# Designing a nanobody against an arginine-rich face of ribonuclease P protein

A surface crowded with arginines poses a particular chemical problem. Each arginine ends in a charged, well-hydrated group, but its stem and flat faces also offer room for packing, so a binder has to balance charge pairing against nonpolar contact. Here such a surface belongs to the ribonuclease P protein component from Hyphomicrobiales, and the binder is a nanobody (VHH). All structures and binding effects below are computed rather than measured, and they may be mistaken.

Target sequence: MNKPKQILRLRKRAEFLALRNGEKRRGPLFLLEVRERTEEESQTAKIGEKPRAGFTVTKKNGNAVIRNRIRRRLREAVRCHAGRDMAPSTDYVIVAREQALTAPFSRLTEELSRRIKAKGERRGDGKRRTERPESGPVNGK

Starting nanobody: QLQLVESGGGLVQAGGSMRLSCAASRNYDIEEIGWHRQAPGKQRELVAKIDGGIITYADSVKGRFTISRDNTKNTVYLQMNSLKVEDTAVYYCAAEPTTDIQQYWGQGTQVTVSS

A model of the two together, with the target as the first chain:
């Protein structure tokens, strides 16, 4: 029996904020933020080459029950399928869109795997067509 | 690192009841915890789980089995009523902590339902 790939959780605010300036891979069910860690970051956190995943489900997606359901679906999709495609020493944040609640589970896993496997050449044009909307509603100024 | 210890299995007559317990390591916050089972020659299947306060049951056990959790003891229970011979299996506790995206498993406990 092969050991499953261990994927750690992003849990600290600073860890999520570090991905805000990273690569973005947009999909119909979520936005994927991706950032390769430095060796120093991995050594300081004592996590080796393990990938890390975080989940952001904002209040625009619904009440706490709905948001928790979306988070659970995304977590399960990573655990059971898409996580195997995650690169070493790389952090991922999955920012849910409302469609993540109702999409068939198989579609959720396929879309996650596709965006996780995407390479720079797939994003292709070099032009920054992804304008950064100013940061979302940030409490506290 | 997360460790799960099952108890409560054994032999029971059809129509009877049995309660399984699973204690999880106290130093872990648990995201998801529940029960799976594997009958001889069959694949392991979900029986019941609690995830963020949402409970899920397999269709084959709805109305007969009840999962519950004691947060003060980091323990989950499976109350099994109206047991059938088809419920005979090794029952495994499984949990996912908040620290990583991995499911951890207990060693399993045998439940045997005799007719």
């Amino acid at each position: 029996m092969n050991k499953p790939k261990q994927i750690l959780r992003l849990r600290k605010r600073a860890e999520f904020l570090a991905l805000r300036n990273g690569e973005k891979r947009r999909g119909p069910l979520f936005l994927l933020e991706v950032r390769e860690r430095t060796e120093e970051e991995s050594q300081t956190a004592k996590i080796g080459e393990k990938p890390r995943a975080g989940f952001t489900v904002t209040k625009k997606n619904g009440n706490a029950v709905i948001r928790n359901r979306i988070r659970r679906r995304l977590r399960e999709a990573v655990r059971c399928h898409a996580g195997r495609d995650m690169a070493p020493s790389t952090d991922y944040v999955i920012v849910a869109r409302e469609q993540a609640l109702t999409a068939p589970f198989s579609r959720l896993t396929e879309e996650l795997s596709r965006r996780i496997k995407a390479k720079g050449e797939r994003r292709g044009d070099g032009k920054r067509r992804t304008e950064r909307p100013e940061s979302g509603p940030v409490n506290g100024k | 690192q997360l460790q799960l210890v099952e108890s409560g299995g054994g032999l029971v007559q059809a129509g009877g009841s049995m309660r399984l317990s699973c204690a999880a390591s106290r130093n872990y916050d648990i995201e998801e915890i529940g029960w799976h089972r594997q009958a001889p020659g069959k694949q392991r299947e979900l029986v019941a789980k609690i995830d963020g306060g949402i409970i899920t049951y397999a269709d084959s056990v709805k109305g007969r089995f009840t999962i519950s959790r004691d947060n003060t003891k980091n323990t989950v229970y499976l109350q099994m009523n109206s047991l059938k011979v088809e419920d005979t299996a090794v029952y495994y506790c499984a949990a996912e902590p908040t620290t990583d995206i991995q499911q951890y498993w207990g060693q399993g406990t045998q439940v045997t339902v005799s007719s």

Numbering is sequential along each chain and follows no antibody scheme. In the starting model, the nanobody's E31 and E32 (CDR1), D51 (CDR2) and E96 (CDR3) form salt bridges with R75 on a target helix. Further along CDR3, the backbone hydrogen-bonds to a target loop at I7 and R9, while the binder's I101 nestles among target I7, R9, F55, V78 and R79. Each variant is made from, and compared with, the best design so far, called the template.

## 1. T99E

T99E in CDR3 is predicted to impair binding. The threonine's backbone hydrogen-bonds to that of target R9, whereas the glutamate variant cannot be placed reliably on the target. An acid near arginines looks attractive, and the contacts do not explain why it fares worse.

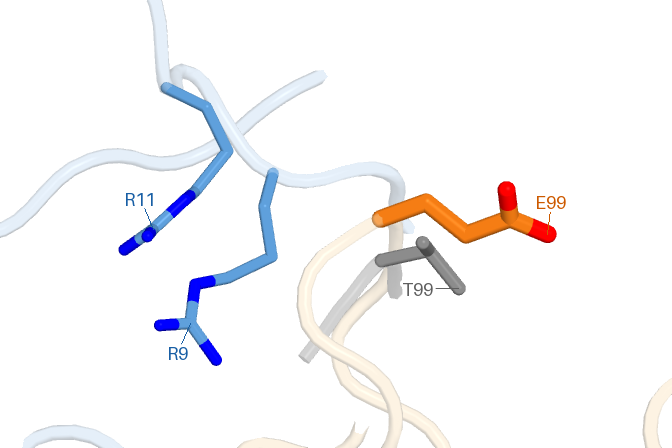
T99E beside target R9 and R11, with the old side chain in gray, the new one in orange and target residues in blue. Throughout, dashed lines are the polar contacts of just the one model drawn; the discussion ignores those that don't recur across predictions.

## 2. D51W

With D51W in CDR2, the modelled interaction gets much weaker. The aspartate lies against target R72 and forms a salt bridge with R75; with tryptophan, no dependable binding geometry emerges. Lost charge pairing and added bulk are both plausible causes.

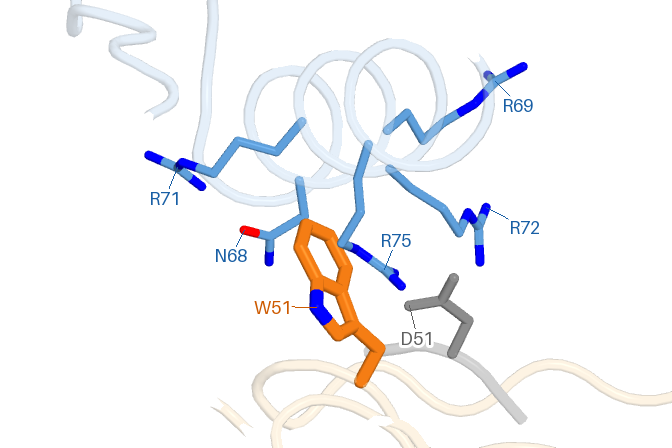
D51W with target N68, R69, R71, R72 and R75.

## 3. E31D and E96L

Together, E31D in CDR1 and E96L in CDR3 are predicted to impair binding severely. In the template, E31 pairs with target R9 and R75, and E96 with R75 and R79. The variant, whose position on the target is uncertain, shortens one acid and removes the other. This probably leaves R75 poorly compensated, though the two effects cannot be separated.

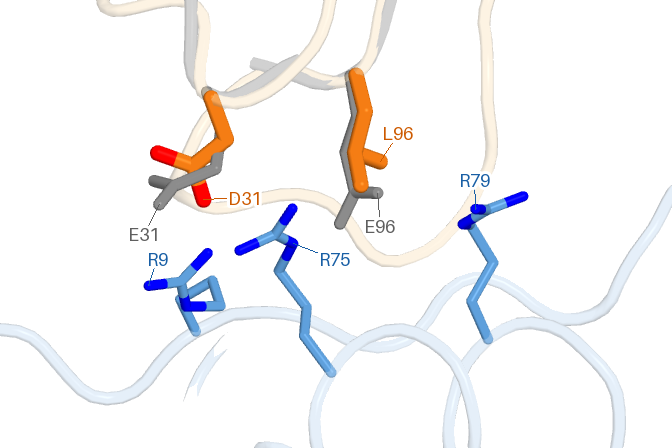
E31D and E96L, laid onto the template's pose, with target R9, R75 and R79.

## 4. T99Y

The modelled interaction weakens with T99Y. The template's backbone hydrogen bond to target R9 can no longer be assessed, because the complex is poorly defined. An aromatic ring may be awkward to fit where the chains run so close.

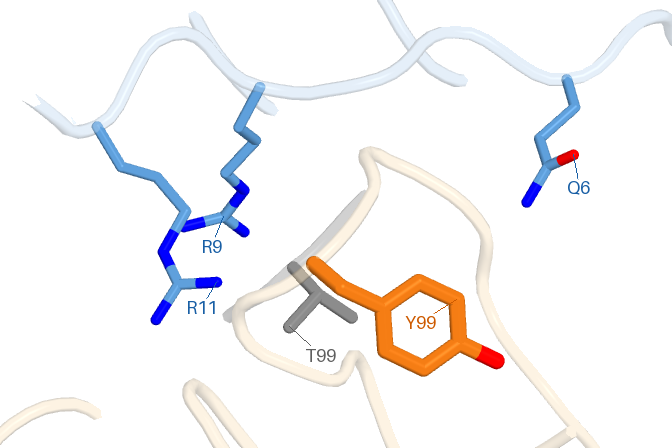
T99Y with target Q6, R9 and R11.

## 5. T99Q

T99Q leaves predicted binding about the same. Glutamine keeps the backbone bond to target R9 and rests against R11. Elsewhere, binder D29 gains a salt bridge with target R11, while binder K49 comes near the like-charged target R72. These changes may offset each other, and the template keeps threonine.

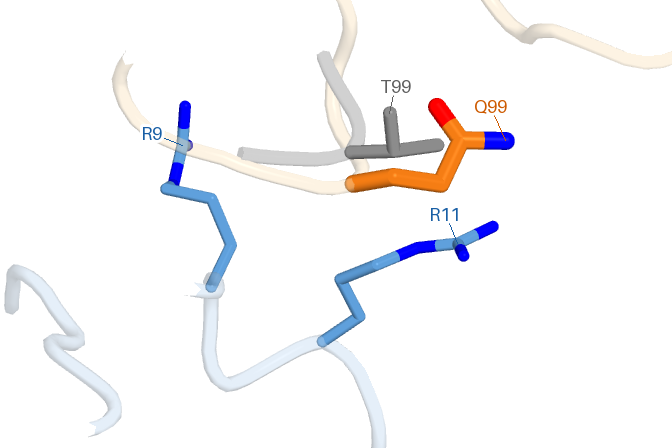
T99Q with target R9 and R11.

## 6. Q102W

Q102W in CDR3 is predicted to impair binding greatly. The glutamine only grazes target P4, K5, Q6 and R79, yet the tryptophan variant finds no convincing placement. Such light contacts do not account for the loss; perhaps there is too little room for an indole ring.

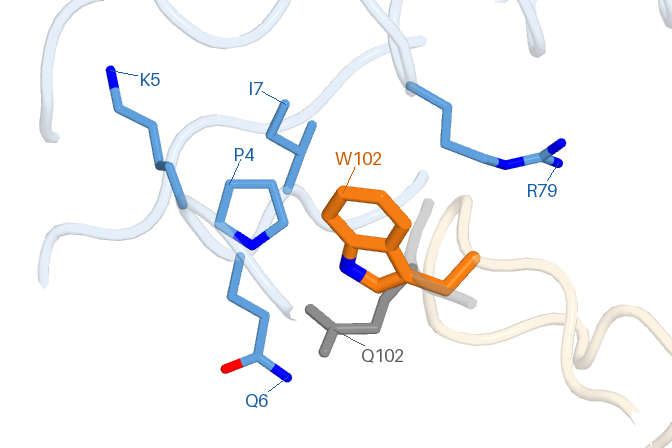
Q102W with target P4, K5, Q6, I7 and R79.

## 7. E96D and Y104T

Combining E96D and Y104T in CDR3 makes the modelled interaction far weaker. Binder E96 bridges target R75 and R79, while Y104 merely brushes target Q6. The variant's contacts are too uncertain to read. A shorter acid may fail to reach the arginines, or the tyrosine may have supported the loop's shape.

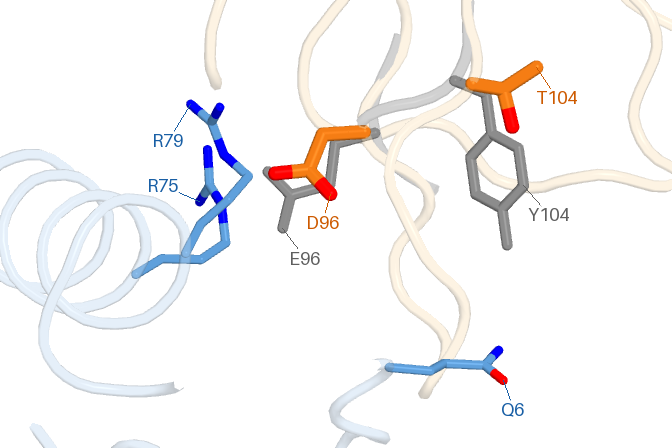
E96D and Y104T, laid onto the template's pose, with target Q6, R75 and R79.

## 8. D100A

D100A in CDR3 is predicted to improve binding. Aspartate hydrogen-bonds to target Q6 and leans on L8, whereas alanine only skims I7, L8 and R9. Meanwhile, binder D51 gains a salt bridge with target R72. One possibility is that the aspartate's hydrogen bond does not repay the cost of partly burying a charge beside leucine. This variant becomes the template.

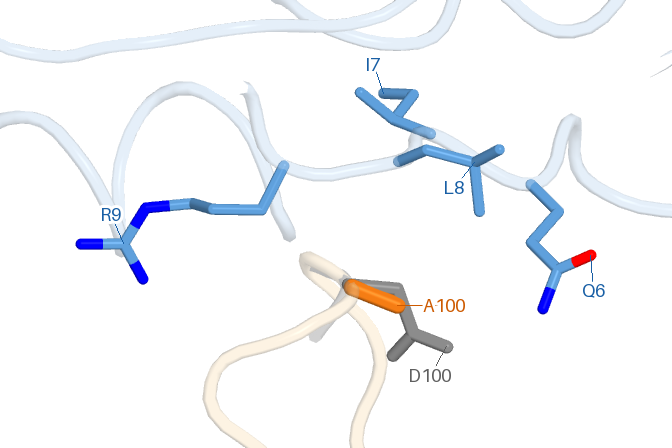
D100A with target Q6, I7, L8 and R9.

## 9. E96D and I101L

The modelled interaction gets much weaker with E96D and I101L. In the template, E96 pairs with target R75 and R79, and I101 fits against the patch around target I7, F55 and V78. The variant has no trustworthy bound arrangement. Both substitutions preserve chemical class, which suggests that reach or branching matters. E96D is shared with variant 7 but is not isolated in either.

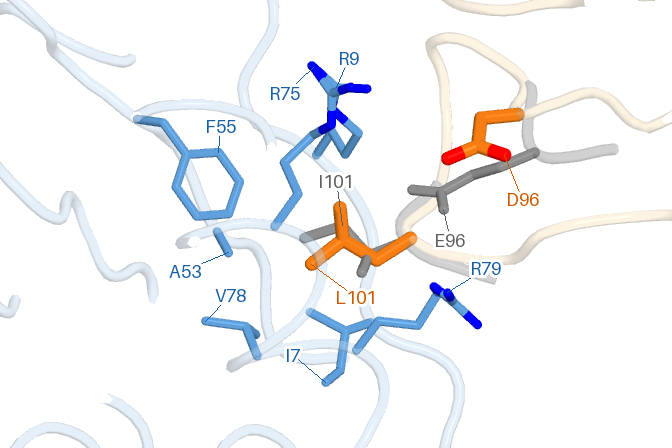
E96D and I101L with target I7, R9, A53, F55, R75, V78 and R79.

## 10. T99D

T99D is predicted to impair binding. Aspartate retains the backbone bond to target R9 and the contact with R11 that threonine makes in this template, but binder D51 loses its salt bridge with target R72. The local contacts offer no explanation. Since glutamate also fares worse and glutamine is tolerated, negative charge seems unwelcome at position 99.

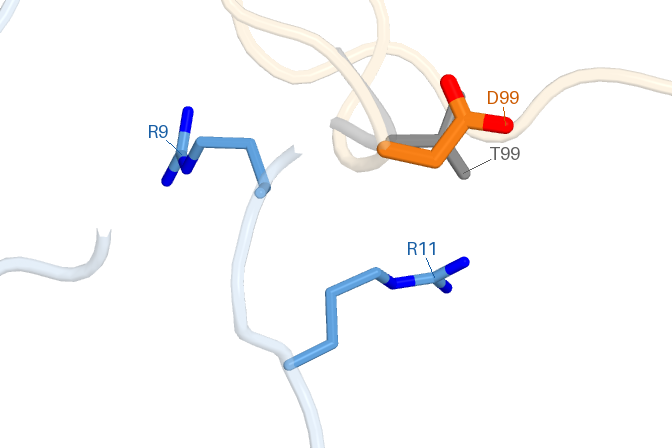
T99D with target R9 and R11.

## 11. Q103L

With Q103L in CDR3, the modelled interaction gets stronger. Glutamine both hydrogen-bonds to and lies against target R79, and leucine keeps only the packing. A nonpolar side chain may cover the arginine's stem at a lower cost in lost hydration. The gain comes even though binder K49 approaches target R79 and binder D51 loses its bridge to target R72. Q103L joins D100A in the template.

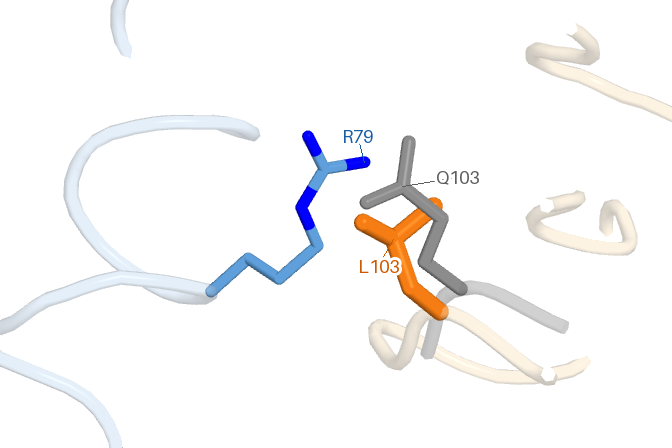
Q103L with target R79.

## 12. E32D and K49R

E32D in CDR1 and K49R in CDR2 are together predicted to improve binding. The acid at position 32 switches from target R75 and R79 to R72 and R75. Where lysine sat near target R79, the new arginine lies against R72 despite their like charges.

Binder D51 regains its bridge to target R72 and binder I54 meets target N68, while binder E31 loses contact with R75. The network appears to reorganize around R72, though this variant alone cannot divide the credit. Both substitutions enter the template.

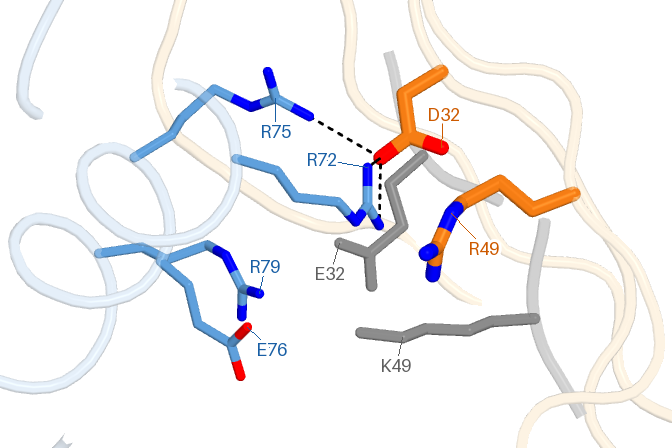
E32D and K49R with target R72, R75, E76 and R79.

## 13. L103Y

Predicted binding is essentially unchanged by L103Y. Tyrosine rests on target R79 as leucine does, although binder E96 loses its packing against target R75. An aromatic or an aliphatic surface appears to serve here, and leucine stays.

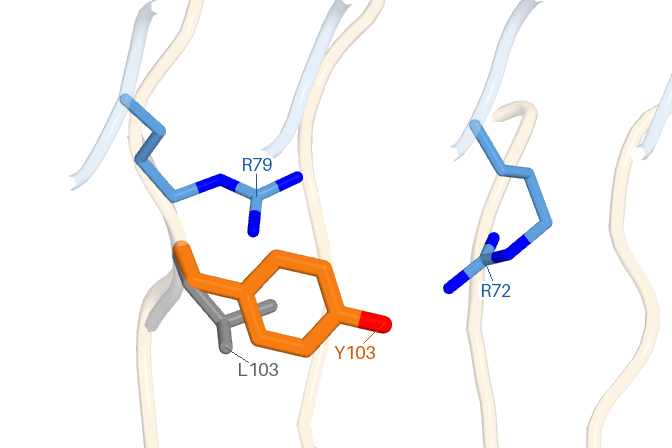
L103Y with target R72 and R79.

## 14. T99W and L103D

T99W with L103D weakens the modelled interaction sharply. The template's T99 contacts target R9 and R11, and its L103 covers target R79; the variant cannot be positioned with confidence. Bulk at 99 and lost nonpolar surface at 103 would each fit the earlier results, so neither can be singled out.

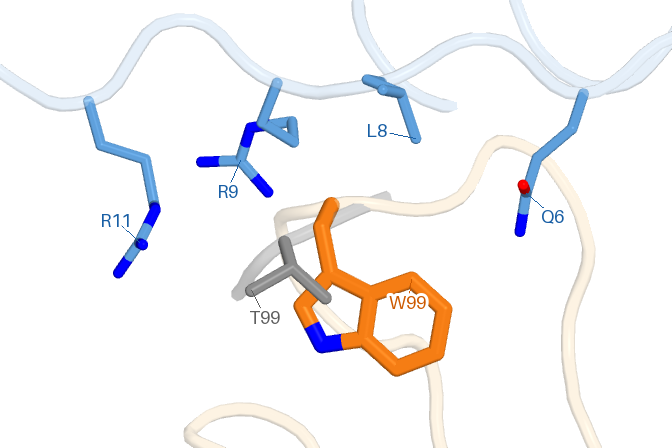
T99W, with the variant laid onto the template's pose, beside target Q6, L8, R9 and R11.

## 15. R49K

R49K, a return to lysine, is predicted to impair binding greatly. Arginine lies against target R72, but lysine makes no lasting contact with the target. Binder D32 and D51 lose their bridges to R72, and binder I54 leaves target N68. Binder E31 recovers its contacts with target R75 and Y104 gains a hydrogen bond to target Q6, apparently without compensating.

This variant isolates the value of R49 when D32 is present. Flat guanidinium groups can stack when nearby acids offset their repulsion, so R49 may hold R72 in place in a way that lysine cannot. The template keeps arginine.

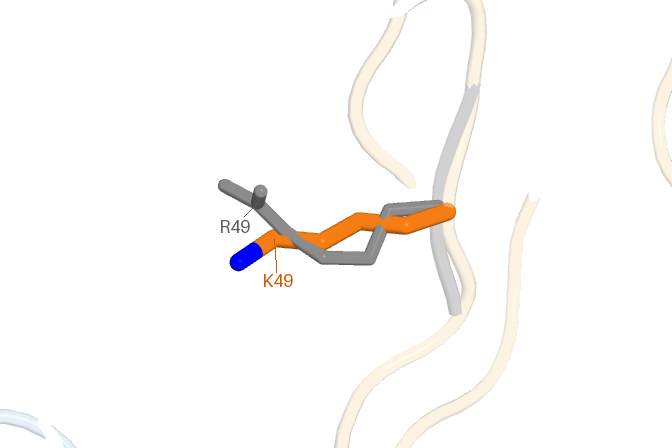
R49K, with the template binder laid onto the variant's pose.

## 16. T98S

The modelled interaction holds roughly steady with T98S in CDR3. Threonine and serine both make only glancing contact with target R9 and R11, so the methyl group probably contributes little. The template is unchanged.

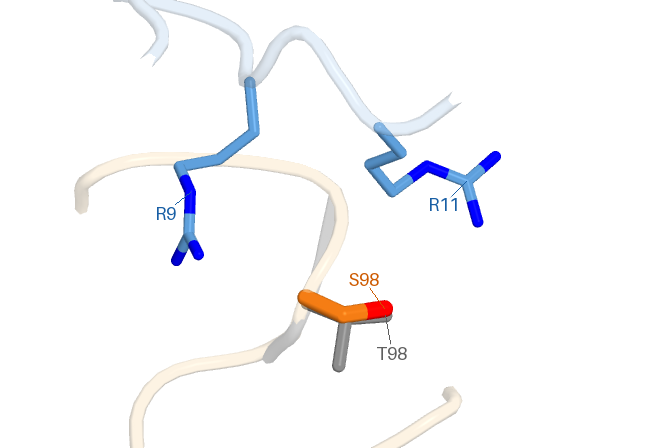
T98S with target R9 and R11.

## 17. E31Q and I101W

Pairing E31Q with I101W is predicted to impair binding severely. Binder E31 forms a salt bridge with target R9, and I101 occupies the patch around target F55. No reliable complex results for the variant. Glutamine gives up the charge and tryptophan may overfill the patch, and either or both could be responsible.

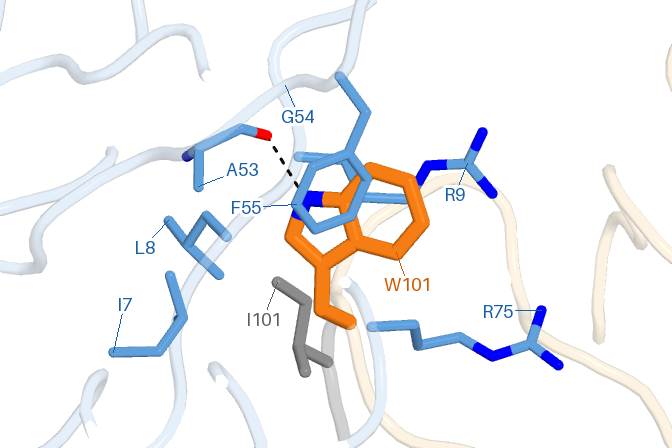
I101W with target I7, L8, R9, A53, G54, F55 and R75.

## The resulting design and what the target wants

The best design overall is variant 12, which carries E32D, K49R, D100A and Q103L. Its predicted binding is far stronger than that of the starting nanobody, and its interface is modelled with confidence.

Final nanobody: QLQLVESGGGLVQAGGSMRLSCAASRNYDIEDIGWHRQAPGKQRELVARIDGGIITYADSVKGRFTISRDNTKNTVYLQMNSLKVEDTAVYYCAAEPTTAIQLYWGQGTQVTVSS

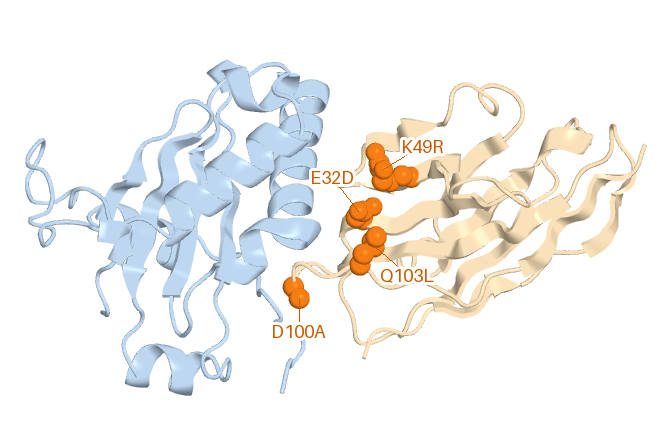
The whole final complex, with the target in pale blue, the binder in pale orange and the side chains that differ from the start as orange spheres.

The predictions favor precisely placed acids on the binder: D32 and D51 pair with target R72 and R75, E96 with R75, and E31 with R9. Alongside D32, they strongly prefer arginine to lysine at binder position 49, where it lies against target R72. Nearby, binder I54 covers target V65 and N68.

In CDR3, they favor backbone pairing and fitted nonpolar contact. Binder T99 and I101 hydrogen-bond to the target backbone at R9 and I7, and the isoleucine side chain sits against target I7, R9, F55, V78 and R79. Position 99 suits neutral, polar threonine or glutamine. Position 100 does better with alanine than aspartate, and in the final model it touches target Q6, to which binder Q102 hydrogen-bonds. Position 103 suits leucine or tyrosine against target R79.

The predictions disfavor an acid or tyrosine at binder position 99 and tryptophan at 51 or 102. Changes to E96 or I101 also look risky, although that evidence comes only from paired substitutions. Positive as this surface is, the models reward negative charge only at particular positions, and elsewhere prefer side chains that lie snugly along the arginines.